# Side-chain replacements in a nanobody against cytidine deaminase

The starting design was a nanobody (VHH) modelled against a helix and neighboring loops of cytidine deaminase from Basidiomycota.

Target sequence: MAMFKLISGRFLPSYSILQLTRTMTSFTSRISPNERTSLINNAFEAKRGSYSPYSKFPVGAALLTADGTIIKGANIENASYGGTICAERTAIVKAVSEGNRSFVGLAVVTDVASAISPCGMCRQVIREFCALDMPVLLIPGDYPKQPDGEWDSKPGMTEGGVRETTLGDLLPDSFGPEHLDLPRK

Starting design: EVQLVESGGGLVKPGGSLRLSCAASGFDFEISAMAWFRQAPGKEREFVSAIYVSDITKYVDSVKGRFTISRDNAKNSLYLQMNSLRAEDTAVYYCAARSYDNDLNSLVSYWGQGTLVTVSS

Computed backbone of the complex, before any changes:
Amino acid sequence: MAMFKLISGRFLPSYSILQLTRTMTSFTSRISPNERTSLINNAFEAKRGSYSPYSKFPVGAALLTADGTIIKGANIENASYGGTICAERTAIVKAVSEGNRSFVGLAVVTDVASAISPCGMCRQVIREFCALDMPVLLIPGDYPKQPDGEWDSKPGMTEGGVRETTLGDLLPDSFGPEHLDLPRK
Amino acid sequence: EVQLVESGGGLVKPGGSLRLSCAASGFDFEISAMAWFRQAPGKEREFVSAIYVSDITKYVDSVKGRFTISRDNAKNSLYLQMNSLRAEDTAVYYCAARSYDNDLNSLVSYWGQGTLVTVSS
């Protein structure tokens, strides 16, 4: 796959150059600055499509495909609460049903002044289609945050309250499609 | 080039109203935080109000209930409606923006030149 061209089929010591880069650049996104901006903007736009009359908690999601297309989703609530579909799941089911299964990033936004993680059901749905190292951006409603009264740029204040994580961090030791392909008896 | 141009300042009597405007260009306004700051003579610049991408607003306590921040993304414009003005509101008012700069891979702050508001009998 594209992310591992330095490590695939070459000199792969106990840790690869890509793994070292990832470790050394925990503040550096694996998505480009332009892709990051596109994900954030589209996640906020997607939130406008929410149907959330019961919780009054609109959520937007933007899913970046490998070919650079953004798929938007928003939470769609139901009076029977078990019928509710989260923003992340609406984006994924829309993308997959339209024939796209290759994703390189996900952004999620809410109206809350903190970065809110996906629910457990959404994490498992994302796991089905997305790499464990795929970046996931969690965006607070008061993006971009700044310290009180501090509107000048500062070293180390690069994220505006965005929490960047990965699917693997959100769902450690997860069951995935590859496990169904393991030998049995 | 980033530009923030304030307007709408002037002289007003106590209890009066003014509406400040800030015309913005050169950055992605819709995903930026926008704010008003003010600086009275001999004092440090202080925060007045901010509006964020999800239209979450903040106000300094001294202006709550009297000032209203708003924006129009179609016009790339920020506003501050100031009602029930008091002498202590006299200051130069600055438009500020905080926006992600793709080339610098960081959040950057931009400031306007300011517009003078004088509240006086």
């Amino acid at each position: 796959m594209a992310m591992f061209k330095l490590i695939s089929g070459r000199f792969l010591p106990s840790y690869s150059i890509l793994q070292l880069t990832r470790t050394m650049t925990s503040f550096t996104s694996r998505i480009s600055p332009n892709e990051r901006t596109s994900l954030i903007n589209n996640a906020f736009e997607a939130k406008r499509g929410s149907y959330s009359p019961y919780s009054k908690f609109p959520v937007g999601a933007a899913l970046l495909t490998a070919d650079g297309t953004i798929i938007k989703g928003a939470n769609i609530e139901n009076a029977s609460y078990g019928g509710t579909i989260c923003a992340e799941r609406t984006a994924i089911v829309k993308a997959v049903s339209e024939g796209n299964r290759s994703f390189v990033g996900l952004a999620v936004v809410t109206d809350v002044a903190s970065a809110i993680s996906p629910c457990g059901m959404c994490r498992q749905v994302i796991r089905e289609f997305c790499a464990l190292d795929m970046p996931v951006l969690l965006i607070p409603g008061d993006y971009p945050k700044q310290p009180d009264g501090e509107w000048d740029s500062k070293p180390g204040m690069t994220e505006g309250g965005v929490r960047e994580t990965t699917l693997g961090d959100l769902l450690p030791d997860s069951f995935g499609p590859e496990h169904l392909d393991l030998p049995r008896k | 080039e980033v530009q923030l141009v304030e307007s709408g300042g002037g002289l007003v009597k106590p209890g009066g109203s003014l509406r400040l405007s800030c015309a913005a260009s050169g950055f992605d306004f819709e995903i930026s935080a926008m704010a008003w700051f003010r600086q009275a003579p001999g004092k440090e610049r202080e925060f007045v109000s901010a509006i964020y991408v999800s239209d979450i607003t903040k106000y300094v306590d001294s202006v709550k209930g009297r000032f209203t921040i708003s924006r129009d993304n179609a016009k790339n414009s920020l506003y501050l409606q100031m009602n029930s003005l008091r002498a202590e509101d006299t200051a130069v008012y600055y438009c500020a923006a905080r926006s992600y700069d793709n080339d610098l891979n960081s959040l950057v702050s931009y400031w306007g030149q300011g517009t003078l508001v004088t509240v006086s009998s």

Numbering runs sequentially along each chain and follows no antibody scheme. All structures and binding effects here were predicted by a model, so experiments might show something different.

Target Trp151 nestled among binder Ala33, Ala35, Phe37, Ala96, Arg98 and Trp111. The binder's CDR2 lay along the target loop from Gly141 to Pro144 and reached target Phe44. Binder Ile31 in CDR1, with Tyr100, Asn102 and Asn105 in CDR3, met the target's helical residues from Pro33 to Asn41.

Each variant was built from and compared with the reference, meaning the best design so far. Replacements were carried forward only where stated.

## 1. Y100G

Binder Tyr100, in CDR3, rested against target Arg36. The predicted direction for binding with Y100G was downward. The variant could not be placed reliably on the target. Glycine removes the side chain and frees the backbone, which may have loosened CDR3.

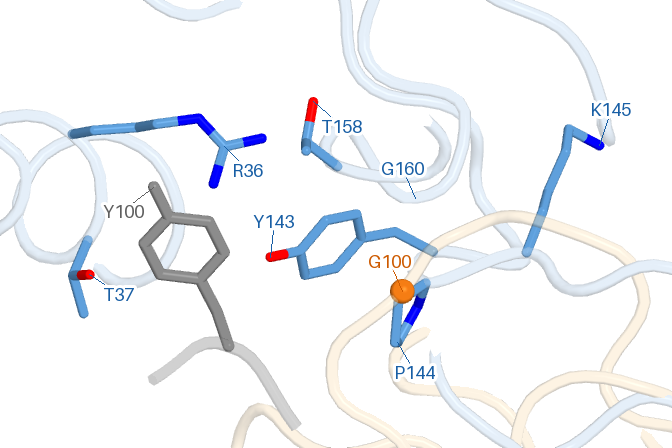
Y100G overlaid on the reference pose near target Arg36 and Tyr143, with the old side chain gray, the new residue orange and target residues blue. These views use one predicted model apiece and draw its polar contacts as dashes; a bond that most other predictions lack is treated as absent in the text.

## 2. R98Q

Binder Arg98, in CDR3, lay against target Gln146 and Trp151 and hydrogen-bonded to the backbone of target Trp151 and Asp152. What R98Q did, basically, was reduce predicted binding. No dependable pose emerged. Glutamine can donate hydrogen bonds, but it is shorter and uncharged, and probably could not match arginine's reach.

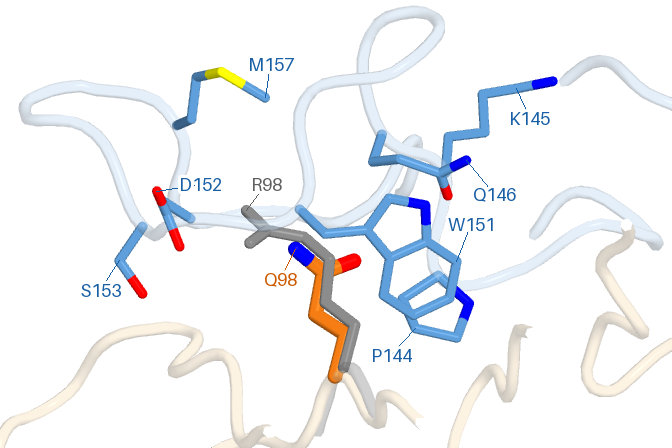
R98Q overlaid on the reference pose, beside target Gln146, Trp151 and Asp152.

## 3. R98S

Serine next replaced the same arginine beside target Trp151. Due to R98S, the modelled interaction was undermined. The binder's placement was uncertain, but so small a residue presumably supplied neither arginine's packing surface nor its bonds to the target backbone.

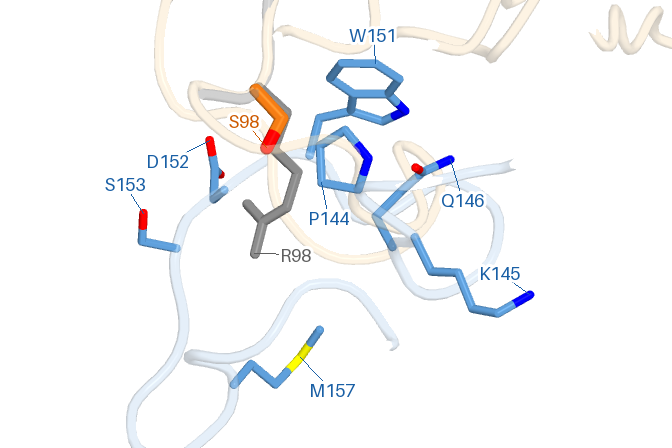
R98S overlaid on the reference pose, beside target Gln146, Trp151 and Asp152.

## 4. D28N/R98G

Binder Asp28, in CDR1, grazed target Asn41, while binder Arg98 engaged the target's Trp151 loop. D28N/R98G was predicted to be unfavorable for binding, and gave no reliable pose. Losing arginine could suffice to explain this, given the preceding variants, although neither replacement was tested alone.

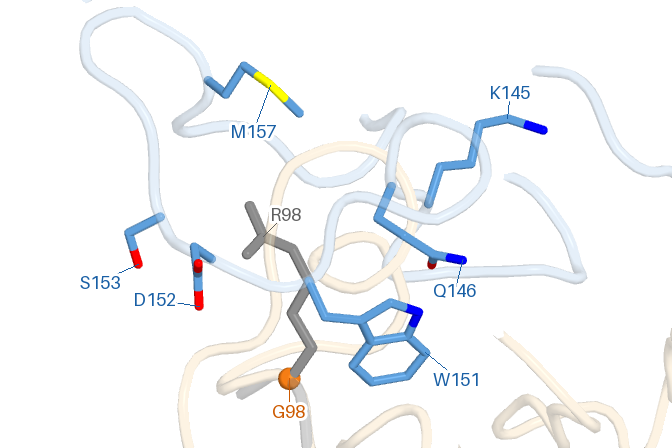
R98G overlaid on the reference pose, near target Gln146, Trp151 and Asp152.

## 5. V108Q

Binder Val108, in CDR3, only brushed target Ser153. With V108Q, predicted binding moved upward, and this variant became the reference. Gln108 had no lasting contact with the target, so the contacts did not explain the gain.

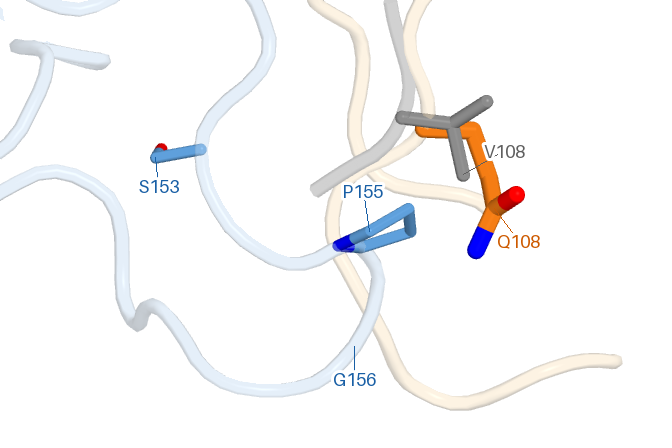
V108Q with target Ser153, Pro155 and Gly156.

## 6. I31F

Binder Ile31, in CDR1, sat against Asn41 on the target helix. What I31F did was boost computed binding, and it joined V108Q in the reference. Phe31 still met target Asn41, while binder Ser54 lost its backbone-to-backbone hydrogen bond with target Gly141. The broad aromatic ring may have covered the helix surface better than branched isoleucine.

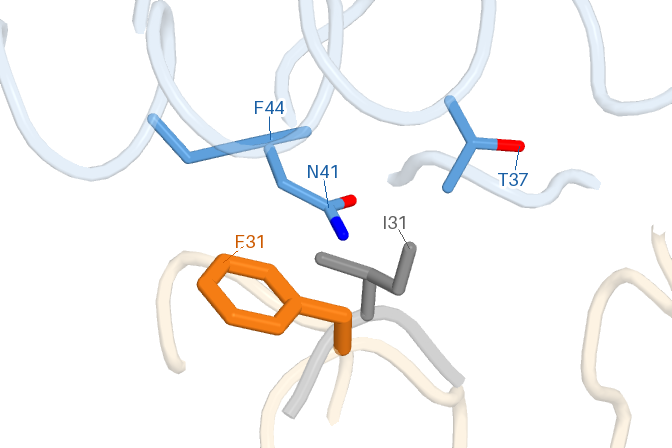
I31F with target Thr37, Asn41 and Phe44.

## 7. S54Y

Binder Ser54, in CDR2, touched target Phe44 and hydrogen-bonded through its hydroxyl to the backbone of target Gly141. Due to S54Y, the predicted interaction was severely undermined. No trustworthy pose was found. Tyrosine carries its hydroxyl beyond a bulky ring, probably too far out for this site.

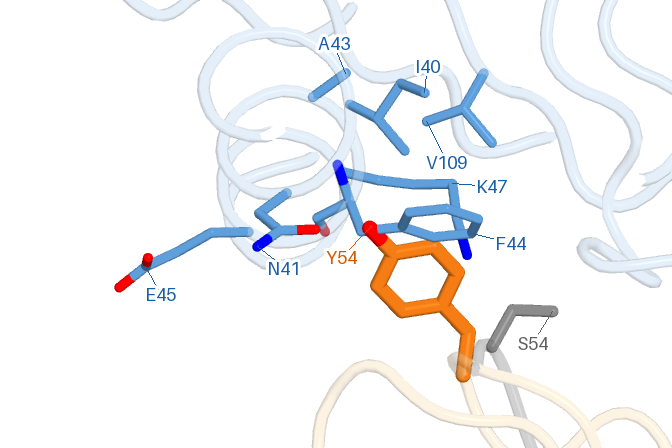
S54Y overlaid on the reference pose, near target Asn41, Phe44 and Lys47.

## 8. Y100Q

In the current reference, binder Tyr100 only skimmed target Arg36, Thr37 and Tyr143. Y100Q was neutral for predicted binding and was not kept. Gln100 lightly touched target Thr37 and Tyr143, and binder Ala96 gained packing against target Trp151. The ring thus seemed dispensable, suggesting that glycine had suffered from flexibility or from having no side chain.

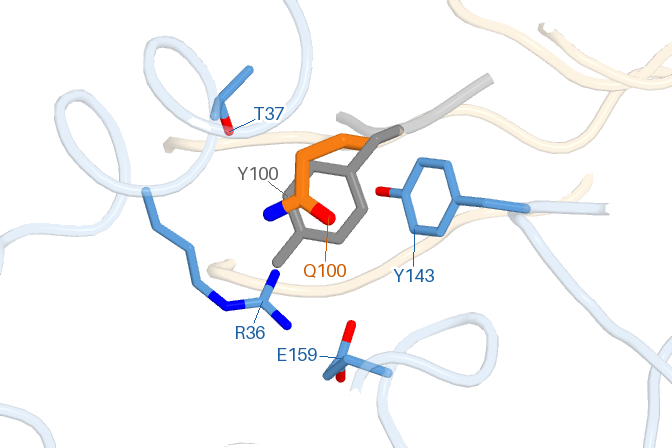
Y100Q with target Arg36, Thr37 and Tyr143.

## 9. E30S/I56L

Binder Glu30, in CDR1, formed a salt bridge with target Arg48, and binder Ile56, in CDR2, leaned on target Asp111 and Gly141. Predicted binding with E30S/I56L moved in no clear direction, so the reference stood.

Ser30 had no stable partner, and Leu56 met target Asp142 in a shifted pose. Binder Val53 lost its packing with target Tyr143, and binder Asn102 its hydrogen bonds to target Asn34 and Thr37. These contacts and the salt bridge were apparently not essential, though the replacements could have offset each other.

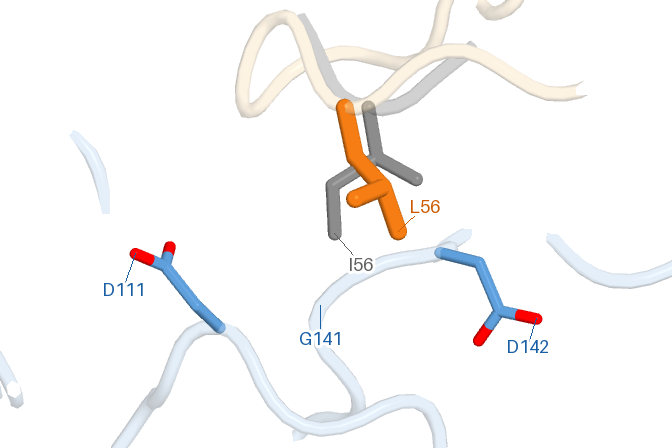
I56L with target Asp111, Gly141 and Asp142.

## 10. Y52H

Binder Tyr52, in CDR2, lay against target Asp142 and Pro144. Y52H was strongly unfavorable for modelled binding. The pose was left unresolved. Histidine's smaller, more polar ring probably could not cover this target loop as tyrosine had.

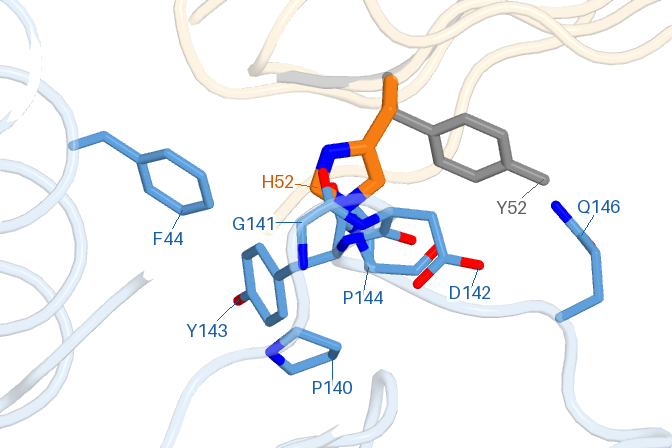
Y52H overlaid on the reference pose, beside target Asp142, Tyr143 and Pro144.

## 11. Y52R

Arginine then replaced the same tyrosine beside target Asp142 and Pro144. The direction for predicted binding with Y52R was sharply downward, and no reliable placement emerged. A positive charge might seem suited to the nearby aspartate, but it apparently could not substitute for a broad, rigid ring.

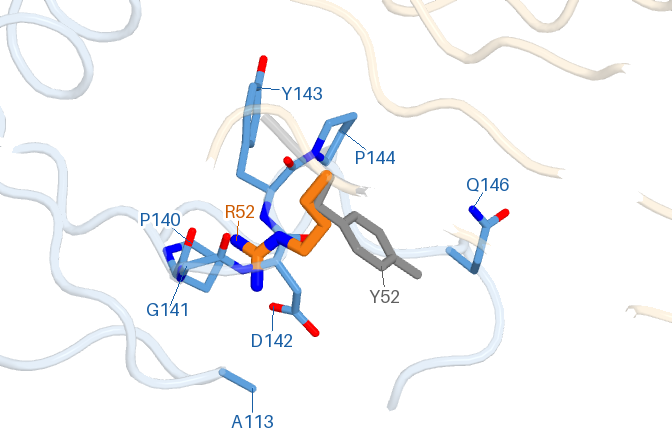
Y52R overlaid on the reference pose, beside target Asp142, Pro144 and Gln146.

## 12. S54I

Isoleucine replaced binder Ser54, which contacted target Phe44 and the Gly141 backbone. What S54I did was greatly reduce expected binding. The complex could not be modelled with confidence. Isoleucine adds branched bulk and has no hydroxyl, so either crowding or lost hydrogen bonding could have been responsible.

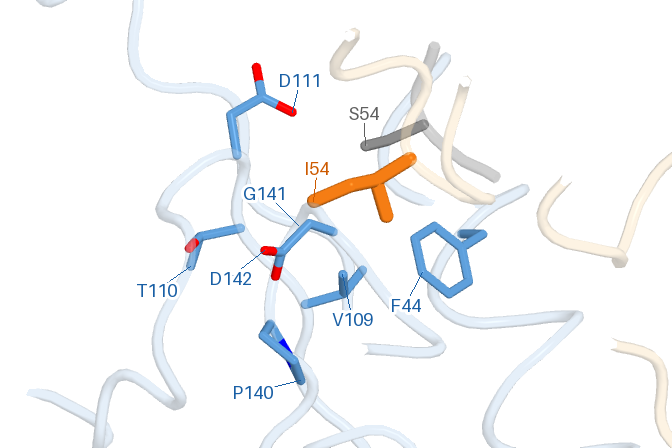
S54I overlaid on the reference pose, near target Phe44, Asp111 and Gly141.

## 13. F31S

Binder Phe31 covered target Asn41. Due to F31S, the computed interaction was badly undermined, leaving no dependable pose. The order of phenylalanine, then isoleucine, with serine also well below phenylalanine, suggested that this stretch of helix favored a large nonpolar partner.

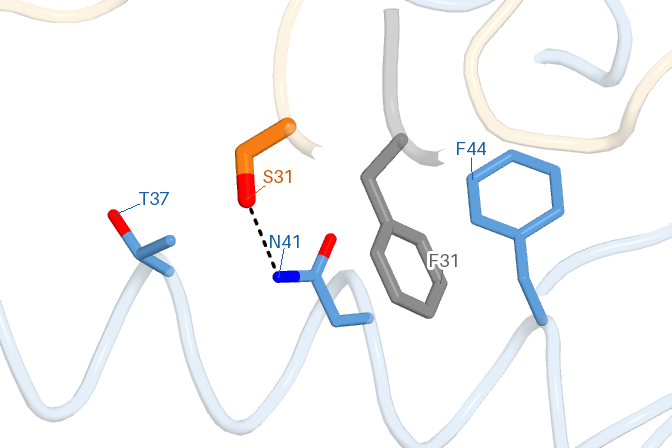
F31S with target Thr37, Asn41 and Phe44.

## 14. S54A

Alanine removed only the hydroxyl through which binder Ser54 bonded to target Gly141. S54A was predicted to be highly unfavorable for binding. Its placement remained uncertain. Since alanine could hardly crowd the site, the result pointed to a need for a hydroxyl close to the binder's backbone.

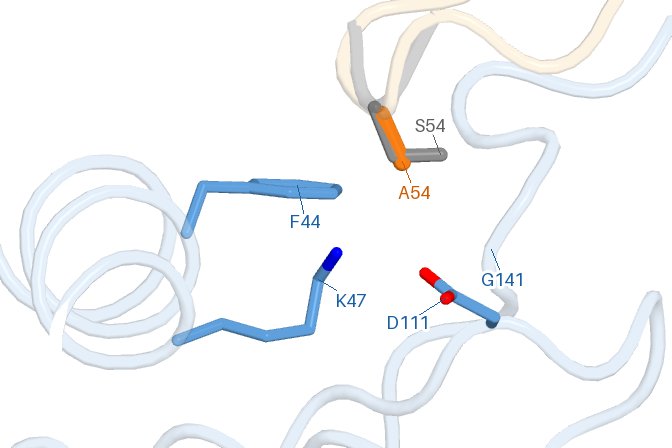
S54A overlaid on the reference pose, near target Phe44, Lys47 and Gly141.

## 15. V53L

Binder Val53, in CDR2, fitted against target Phe44 and Tyr143 and shared a backbone hydrogen bond with the latter. With V53L, predicted binding went steeply downward. The pose shifted, and Leu53 retained only the contact with target Phe44. The longer side chain may have pushed CDR2 out of its close fit.

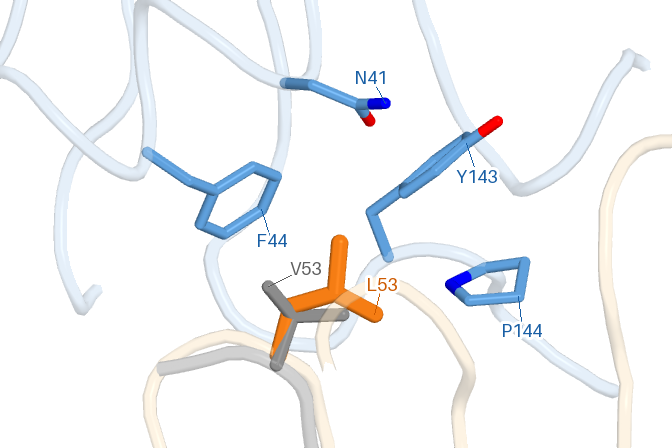
V53L with target Asn41, Phe44 and Tyr143.

## 16. S99Y/N102P

In the binder's CDR3, Ser99 had no consistent target contact, while Asn102 touched target Asn34 and hydrogen-bonded to it and to target Thr37. What S99Y/N102P did was greatly boost predicted binding, and both replacements entered the reference.

Tyr99 grazed target Pro144, and Pro102 settled against target Pro33 and Asn34. Target Trp151 gained packing from binder Ala96 and a hydrogen bond with the backbone of binder Ala97. Binder Ser54 switched its hydrogen bond from target Gly141 to Lys47, while binder Val53 and Leu107 lost their packing with target Tyr143 and Glu159, respectively. Proline may have stiffened CDR3 and tyrosine may have supported its shape, but their contributions could not be separated.

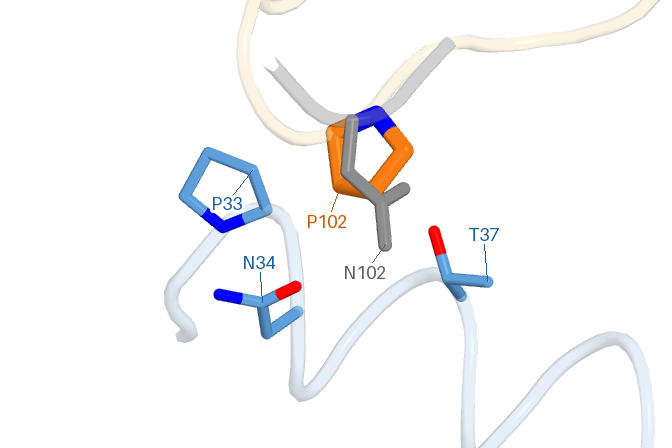
N102P with target Pro33, Asn34 and Thr37.

## 17. Y52V

Binder Tyr52 now rested on target Asp142. Due to Y52V, the modelled interaction was heavily undermined.

Val52 still touched target Asp142. Binder Val53 regained its packing and backbone bond with target Tyr143, and binder Ser54 switched back from target Lys47 to Gly141. However, binder Ala33 lost its packing with target Trp151, as did binder Ile56 with target Asp111. Taken with histidine and arginine, valine suggested that tyrosine's full ring helped position the surrounding interface.

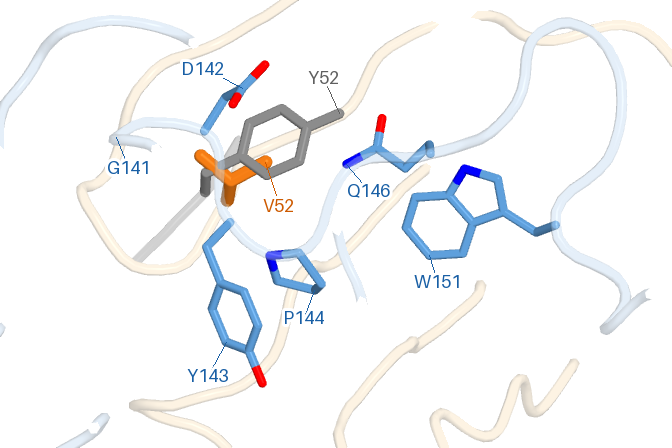
Y52V with target Asp142, Pro144 and Trp151.

## The best design and what the target favored

The best design overall was variant 16, which carried I31F/S99Y/N102P/V108Q. It had a confidently modelled interface and was predicted to bind far better than the start.

Final design: EVQLVESGGGLVKPGGSLRLSCAASGFDFEFSAMAWFRQAPGKEREFVSAIYVSDITKYVDSVKGRFTISRDNAKNSLYLQMNSLRAEDTAVYYCAARYYDPDLNSLQSYWGQGTLVTVSS

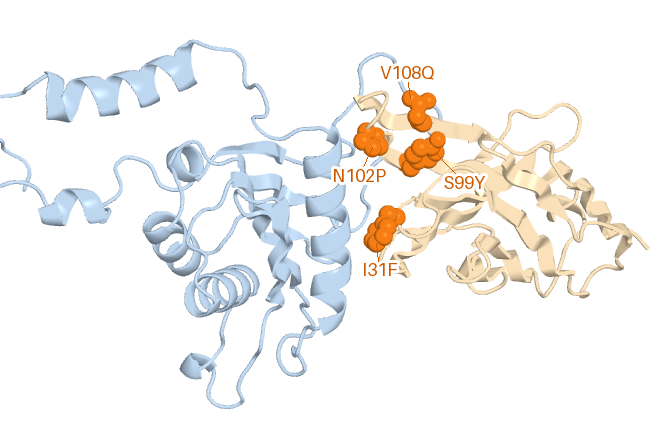
The final complex, with the target pale blue, the binder pale orange and side chains differing from the start as orange spheres.

The predictions favored a binder that enclosed target Trp151 with small and aromatic residues, with the long Arg98 alongside. In the binder's CDR2, they favored a broad ring at Tyr52, a compact nonpolar side chain at Val53 and a short hydroxyl-bearing one at Ser54. Against the target helix they preferred the large binder Phe31. In CDR3 they favored Tyr99 and Pro102 as a pair, as well as Gln108, which had no steady target partner.

The binder tolerated glutamine at position 100 and the combined E30S/I56L. The changes to avoid, by these predictions, were glycine at 100, a shorter neutral residue at 98, serine at 31 and any of the tested departures from Tyr52, Val53 and Ser54.